Antibody Fv variants against KhpA

The target was the RNA-binding protein KhpA, in this sequence: MSDGKIVESVVTYITKQIVDDADTVEVEVASDGPDAVVAEVRTAKSDMGRVIGRRGRVARAIRSVARAAGDEEGLSVQVEFLD

The starting Fv, with heavy (H:) and light (L:) chains each numbered sequentially, was: VH: QVQLQESGPGLVAPSQSLSITCTVSGFRLTLYGVNWVRQPPGKGLEWLGMISSDGETNYNSALKSRLSISKDNSKSQVFLKMNSLHTDDTARYYCARISEKKLNYWGQGTTVTVSS VL: DIVLTQSPASLSASVGETVTITCRASGNIDNNLAWYQQKQGKSPQLLVYYADNLEDGVPSRFSGSGSGTQYSLKINSLQPDDFGSYYCQHQSDLSTFGGGTKLEIK

A model of the two together, with the target as the first chain:
Amino acid sequence: MSDGKIVESVVTYITKQIVDDADTVEVEVASDGPDAVVAEVRTAKSDMGRVIGRRGRVARAIRSVARAAGDEEGLSVQVEFLD
Amino acid sequence: QVQLQESGPGLVAPSQSLSITCTVSGFRLTLYGVNWVRQPPGKGLEWLGMISSDGETNYNSALKSRLSISKDNSKSQVFLKMNSLHTDDTARYYCARISEKKLNYWGQGTTVTVSS
Amino acid sequence: DIVLTQSPASLSASVGETVTITCRASGNIDNNLAWYQQKQGKSPQLLVYYADNLEDGVPSRFSGSGSGTQYSLKINSLQPDDFGSYYCQHQSDLSTFGGGTKLEIK
């Protein structure tokens, strides 16, 4: 049974490349039903704008990559950016 | 399986206080904030206030003197208190989870009628 | 404090039509604008966030647009299920809703 290790690693890596404060980035992958997970992403509050991007475009790209990583594990993936 | 459910008194007399409890499941209050929104009969949505994951509160400026929001993380409950009720406070009261500046999960709401 | 002005306040339309609802902010809100649908007797449901991002599960006939102080929600090819009320919302440290638009069947 897949536990979302690829999703966690990919989302963590990409988020750390985007933010100013990579050391505060935390990603936790939690179950969201059978073969489904949620990646819960925390960043420094000052980095939220970078992670979301203009018109939400950066967040959308992160979600696309997360879904691709989830496909490799047989998981559907949601991403939540914690406030 | 994120859920929020409001529980309130139904009928309250003017000048008394209103207390509503929002019980949440499927997420932790240490990670997500909760907003309170009301809707008078036949009218639009009015934001009342919020409590963040860290426990910070923000309130509608027009209502701030009468509102108090608090929570108990261990019981997964958020509390709304409103003092000095008027009949204009008759409304359906909702709690909703905030994430990424959006209210993506709402409770079903609880109706409060303020009447003599 | 930001004030959101929705127009129109009410709108009658037929199934199959395309409608547009607008939301104007009293100051620049930098795309921090969400749209909600509320059917009678039900809780609001999120449709669009960050002005033009469609929430998962929302039909693609819904779309949001705008920037600065002016935003729109467009509904292509109206379905019977689309009739109800629509609200725009801006979130900062404080939050505010527009006055709402009631979309009725003609």

All structures were computed rather than measured, so every effect on binding is a prediction.

The binder was first altered by H:S99->T, and its predicted grip on the target tightened greatly. Both serine and threonine at this CDR-H3 position hydrogen bonded to target E80, and in the variant L:N31 also settled against target R55. The added methyl group may have steadied the loop, although the contacts alone did not explain so large a gain. This variant became the current lead.

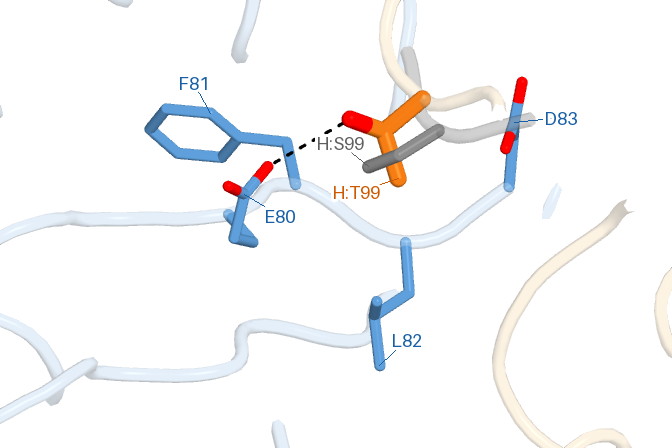
H:S99->T beside target E80, F81, L82 and D83, with the old side chain gray, the new one orange and target residues blue. Here and below, any dashes link polar atoms that lie close in one sampled model; only those that persist from model to model count as bonds in the text.

Introducing L:N53->L gave looser predicted binding than the current lead. This CDR-L2 asparagine had hydrogen bonded to target R60 and to the backbone of target R55, whereas leucine only rested against target G56. A hydrocarbon side chain cannot make those bonds, which probably accounted for the loss. Asparagine stayed.

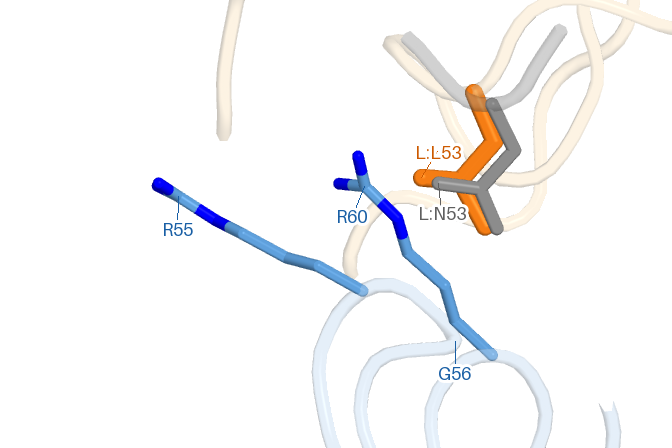
L:N53->L with target R55, G56 and R60.

What H:R28->H did was sharply reduce predicted binding. The CDR-H1 arginine had formed a salt bridge with target E28, and with histidine the binder could not be placed reliably on the target. Shorter and mostly uncharged at neutral pH, histidine was presumably a poor partner for the glutamate. The change was dropped.

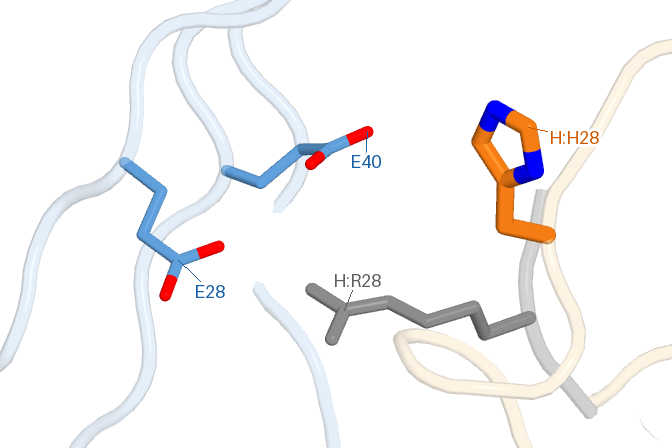
H:R28->H near target E28 and E40.

Once H:S53->W was in the sequence, predicted affinity was much lower. The CDR-H2 serine had only grazed target D83. Tryptophan lay against target R42 and D83, and the binder shifted: H:E100 and H:K101 gained backbone hydrogen bonds to target D83, and H:K101 a salt bridge to it. However, the salt bridges from H:R28 to target E28 and from H:R97 to target E80 broke, and H:E100 left target I52. Accommodating the large ring apparently cost more than the new contacts returned, and serine was kept.

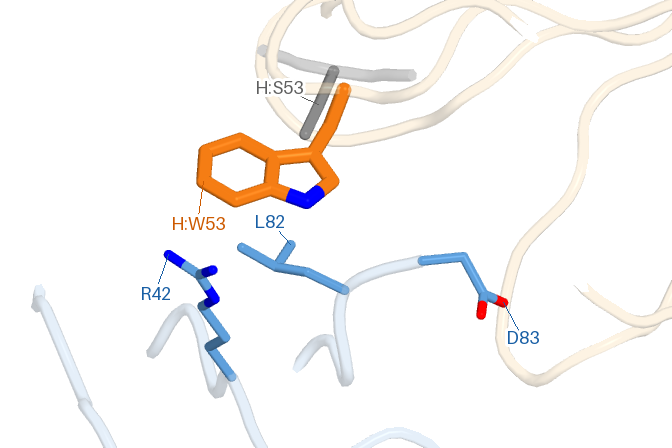
H:S53->W with target R42, L82 and D83, the old binder overlaid on the new pose.

The predicted consequence of L:Y50->N for complex formation was a loss. The tyrosine in CDR-L2 had covered target I52, R55 and G56, while asparagine reached only R55. A broad ring seemed better suited to this patch than a small amide, and the lead retained it.

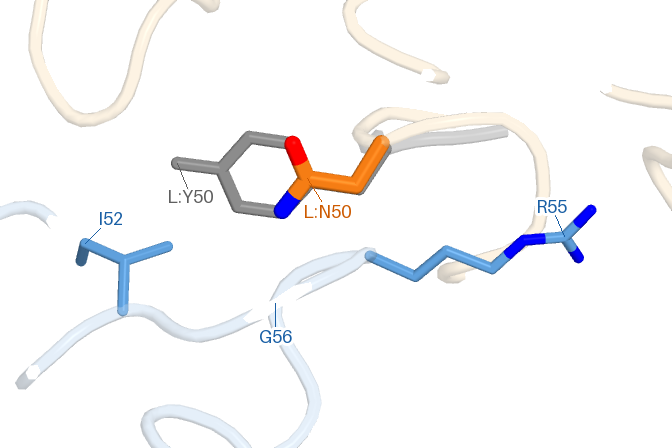
L:Y50->N beside target I52, R55 and G56.

When H:E100->L was evaluated, the result was a far looser predicted binder than the current lead. The CDR-H3 glutamate had formed a salt bridge with target R63 and leaned on target I52 and F81, despite the nearby negative charge of target E80. Leucine yielded no dependable model of the complex and was rejected. The pairing with target R63 probably mattered more than relief from that repulsion.

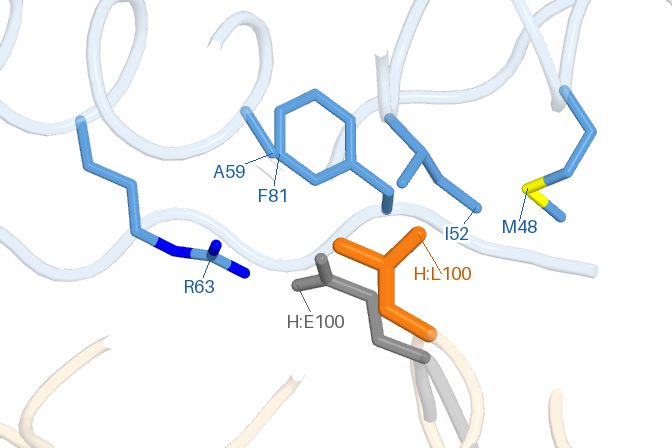
H:E100->L among target I52, A59, R63 and F81.

The binder was next altered by H:N104->Y, which greatly loosened its modeled grip. Asparagine in CDR-H3 had hydrogen bonded to target E80, but tyrosine found no lasting partner. Packing was also lost between H:Y32 and target E80 and between L:Y50 and target R55, suggesting that the bulkier residue disturbed more than its own site. It was not kept.

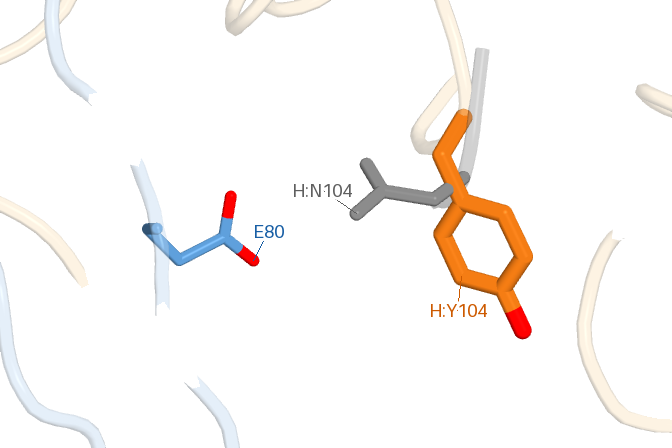
H:N104->Y and target E80.

With H:L31->Y introduced, predicted binding held about steady. Leucine in CDR-H1 had touched target L82; tyrosine preserved that contact, reached target E40 and R42, and hydrogen bonded to target E28. The extra contacts brought no clear benefit, perhaps because covering charged groups also strips water from them. Leucine remained in the current lead.

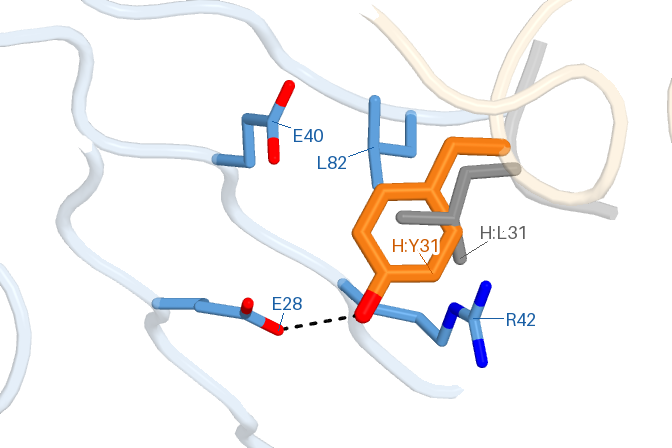
H:L31->Y with target E28, E40, R42 and L82.

The effect of H:Y105->Q was to cut predicted binding steeply. Neither residue at this CDR-H3 position touched the target consistently. Elsewhere, H:T99 and H:E100 gained hydrogen bonds to the backbone of target F81, while H:Y32, H:E100 and L:N31 lost their packing against target E80, I52 and R55, respectively. The tyrosine, which was retained, may have supported the loop's shape, but no direct contact explained the result.

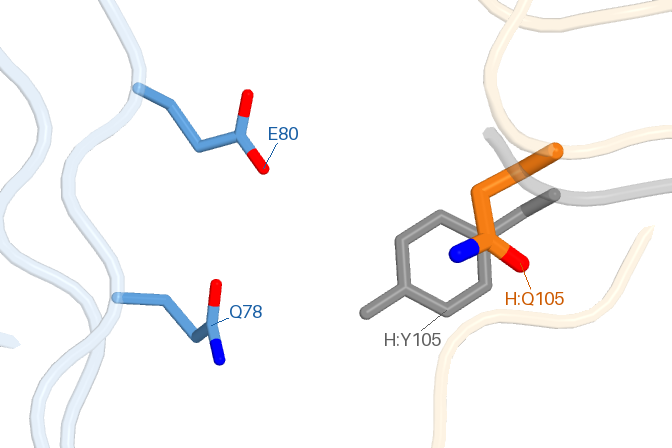
H:Y105->Q with target Q78 and E80.

Once H:I98->V and L:N31->D were both in place, predicted affinity was higher. In CDR-L1, aspartate turned a hydrogen bond with target R55 into a salt bridge and kept the packing there. Neither H:I98 nor H:V98 in CDR-H3 made a stable target contact, and H:E100 lost its contact with target I52. The new charge pair was a plausible contributor, but neither change was tested alone. Both were carried forward in the new current lead.

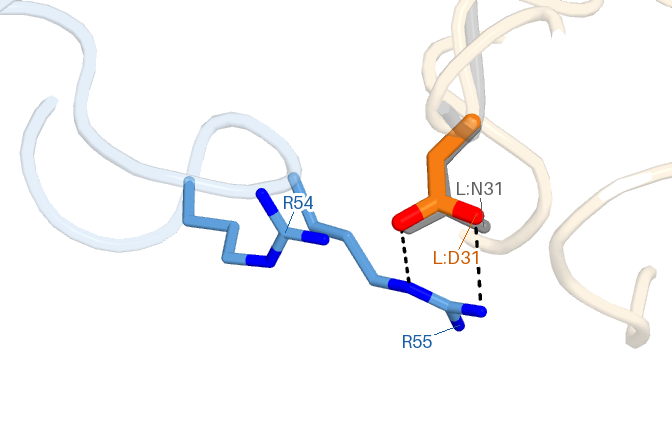
L:N31->D near target R54 and R55.

Altering the binder by H:S53->V loosened its predicted grip. Serine's faint contact with target D83 disappeared, and although H:E100 gained a backbone hydrogen bond to that residue, H:R28 lost a salt bridge with target E40. Together with the tryptophan result, this suggested a preference for something small and polar here. Serine again stayed.

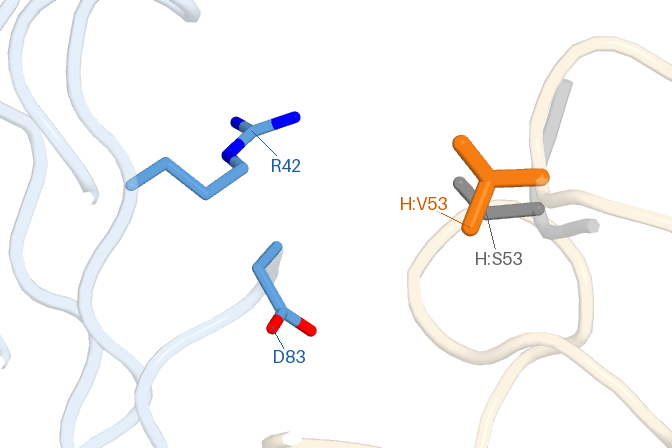
H:S53->V with target R42 and D83.

Introducing H:Y32->R led to much looser predicted binding. The CDR-H1 tyrosine had hydrogen bonded to target E40 and lain across target E40, E80 and L82. With arginine, no convincing bound arrangement emerged, and the change was discarded. Even beside acidic residues, a positive charge apparently could not replace the ring and its hydroxyl.

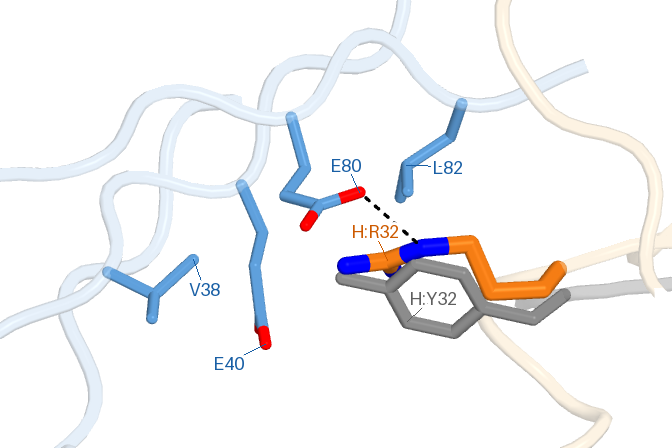
H:Y32->R among target V38, E40, E80 and L82.

What L:D52->Y did was greatly weaken computed binding. The CDR-L2 aspartate had formed salt bridges with target R55 and R57, whereas tyrosine merely lay against R55. The backbone hydrogen bond from framework residue L:G66 to target R55 also went, though H:E100 regained target I52. This basic patch seemed to need a countercharge more than added surface, and aspartate was kept.

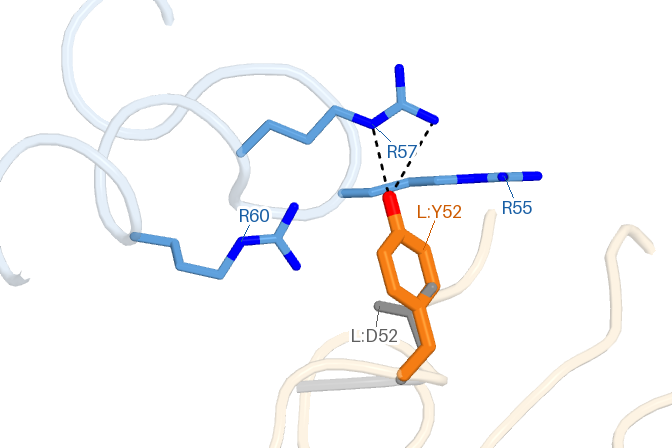
L:D52->Y beside target R55, R57 and R60.

With H:K102->G and L:L33->V in the sequence, expected affinity was far lower. The CDR-H3 lysine had sat near the like charge of target R63, and the CDR-L1 leucine had made no persistent target contact. Although that possible repulsion was removed, the variant's placement became uncertain. Glycine may have made its loop too flexible, or valine may have disturbed packing within the light chain; the two effects could not be separated. Neither change was adopted.

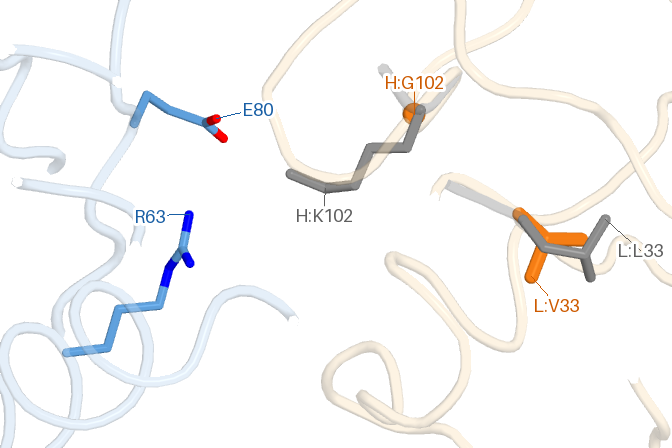
H:K102->G and L:L33->V with target R63 and E80, the variant overlaid on the earlier design's pose.

For H:L31->I together with H:E100->R, the predicted consequence for complex formation was a large loss. H:L31 had contacted target R42 and L82, while H:E100 had paired with target R63 and touched target F81. The variant gave no trustworthy complex and was set aside. An arginine facing target R63 would likely be repelled, although the isoleucine's share in the loss was unknown.

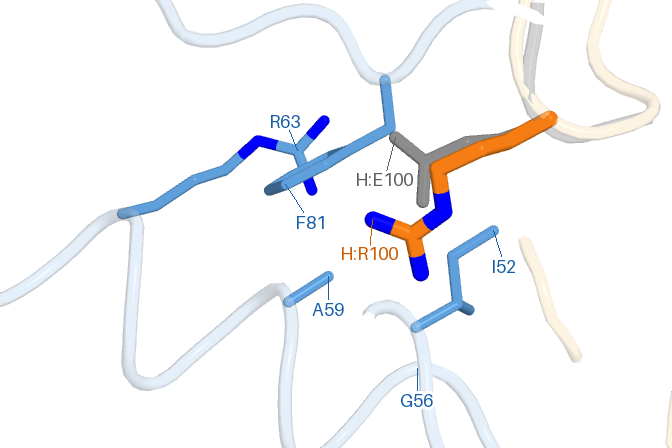
H:E100->R with target I52, R63 and F81, the variant overlaid on the earlier design's pose.

When L:Y50->V was evaluated, it gave a looser predicted binder than the current lead. Like asparagine before it, valine held on to target R55 but not I52 or G56, and renewed packing of H:E100 against target I52 did not compensate. Both replacements pointed to the value of the tyrosine's reach, and it remained.

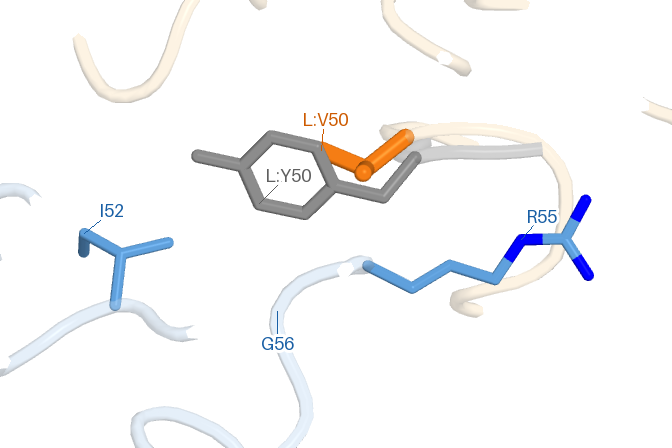
L:Y50->V beside target I52, R55 and G56.

The binder was altered by H:L31->R, and its predicted grip tightened. Leucine had rested against target R42 and L82. Arginine kept the contact with target L82, lay along target E40 and formed salt bridges with target E28 and E40, while H:E100 returned to target I52. Charge pairing, which tyrosine had not offered here, appeared to outweigh the nearby positive charge of target R42. The change was carried forward.

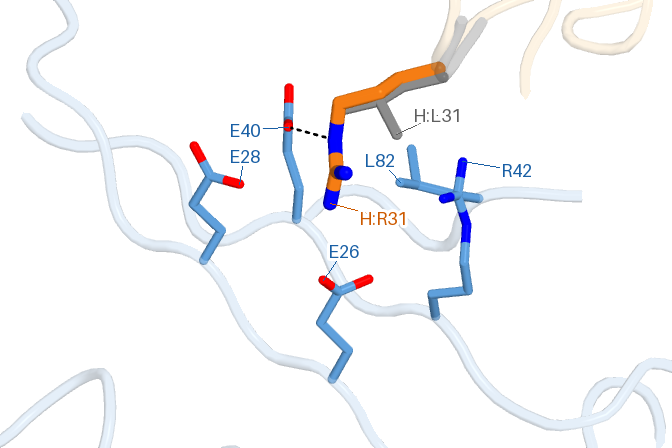
H:L31->R among target E28, E40, R42 and L82.

The best design overall combined H:L31->R, H:I98->V, H:S99->T and L:N31->D. It had a confidently modeled interface and far better predicted binding than the start. Its sequence was: VH: QVQLQESGPGLVAPSQSLSITCTVSGFRLTRYGVNWVRQPPGKGLEWLGMISSDGETNYNSALKSRLSISKDNSKSQVFLKMNSLHTDDTARYYCARVTEKKLNYWGQGTTVTVSS VL: DIVLTQSPASLSASVGETVTITCRASGNIDDNLAWYQQKQGKSPQLLVYYADNLEDGVPSRFSGSGSGTQYSLKINSLQPDDFGSYYCQHQSDLSTFGGGTKLEIK

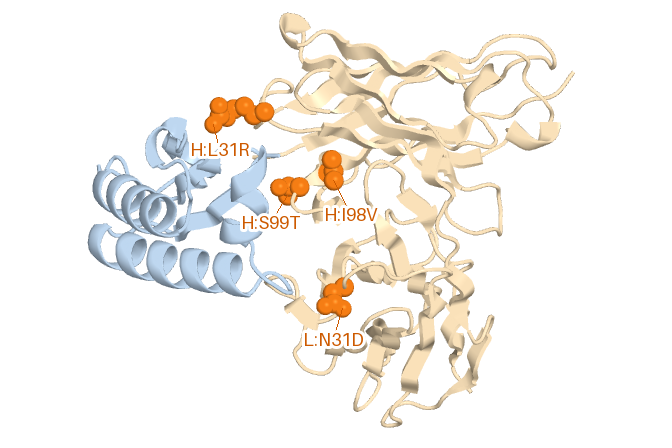
The whole final complex, with the target pale blue, the binder pale orange and side chains that differ from the start as orange spheres.

The predictions favored a binder that matched two oppositely charged regions of KhpA. The acidic strand residues, target E28, E40 and E80, were best met by arginines at H:28, H:31 and H:97, with tyrosine at H:32 supplying a hydrogen bond and packing, and threonine at H:99 bonding to target E80. The basic loop and helix region favored carboxylates: aspartate at L:31 for target R55, aspartate at L:52 for target R55 and R57, and glutamate at H:100 for target R63. L:D56, which like H:R97 was never varied, paired with target R67. Alongside these, the models preferred a broad ring at L:50 over target I52, R55 and G56, and a hydrogen-bonding amide at L:53.

The predictions disfavored removing or reversing the paired charges, replacing the ring at H:32 or L:50, and putting larger hydrophobic side chains at H:53 or a tyrosine at H:104. They also argued for leaving H:Y105 and the pair H:K102 and L:L33 alone, even though these made no evident favorable contact with the target.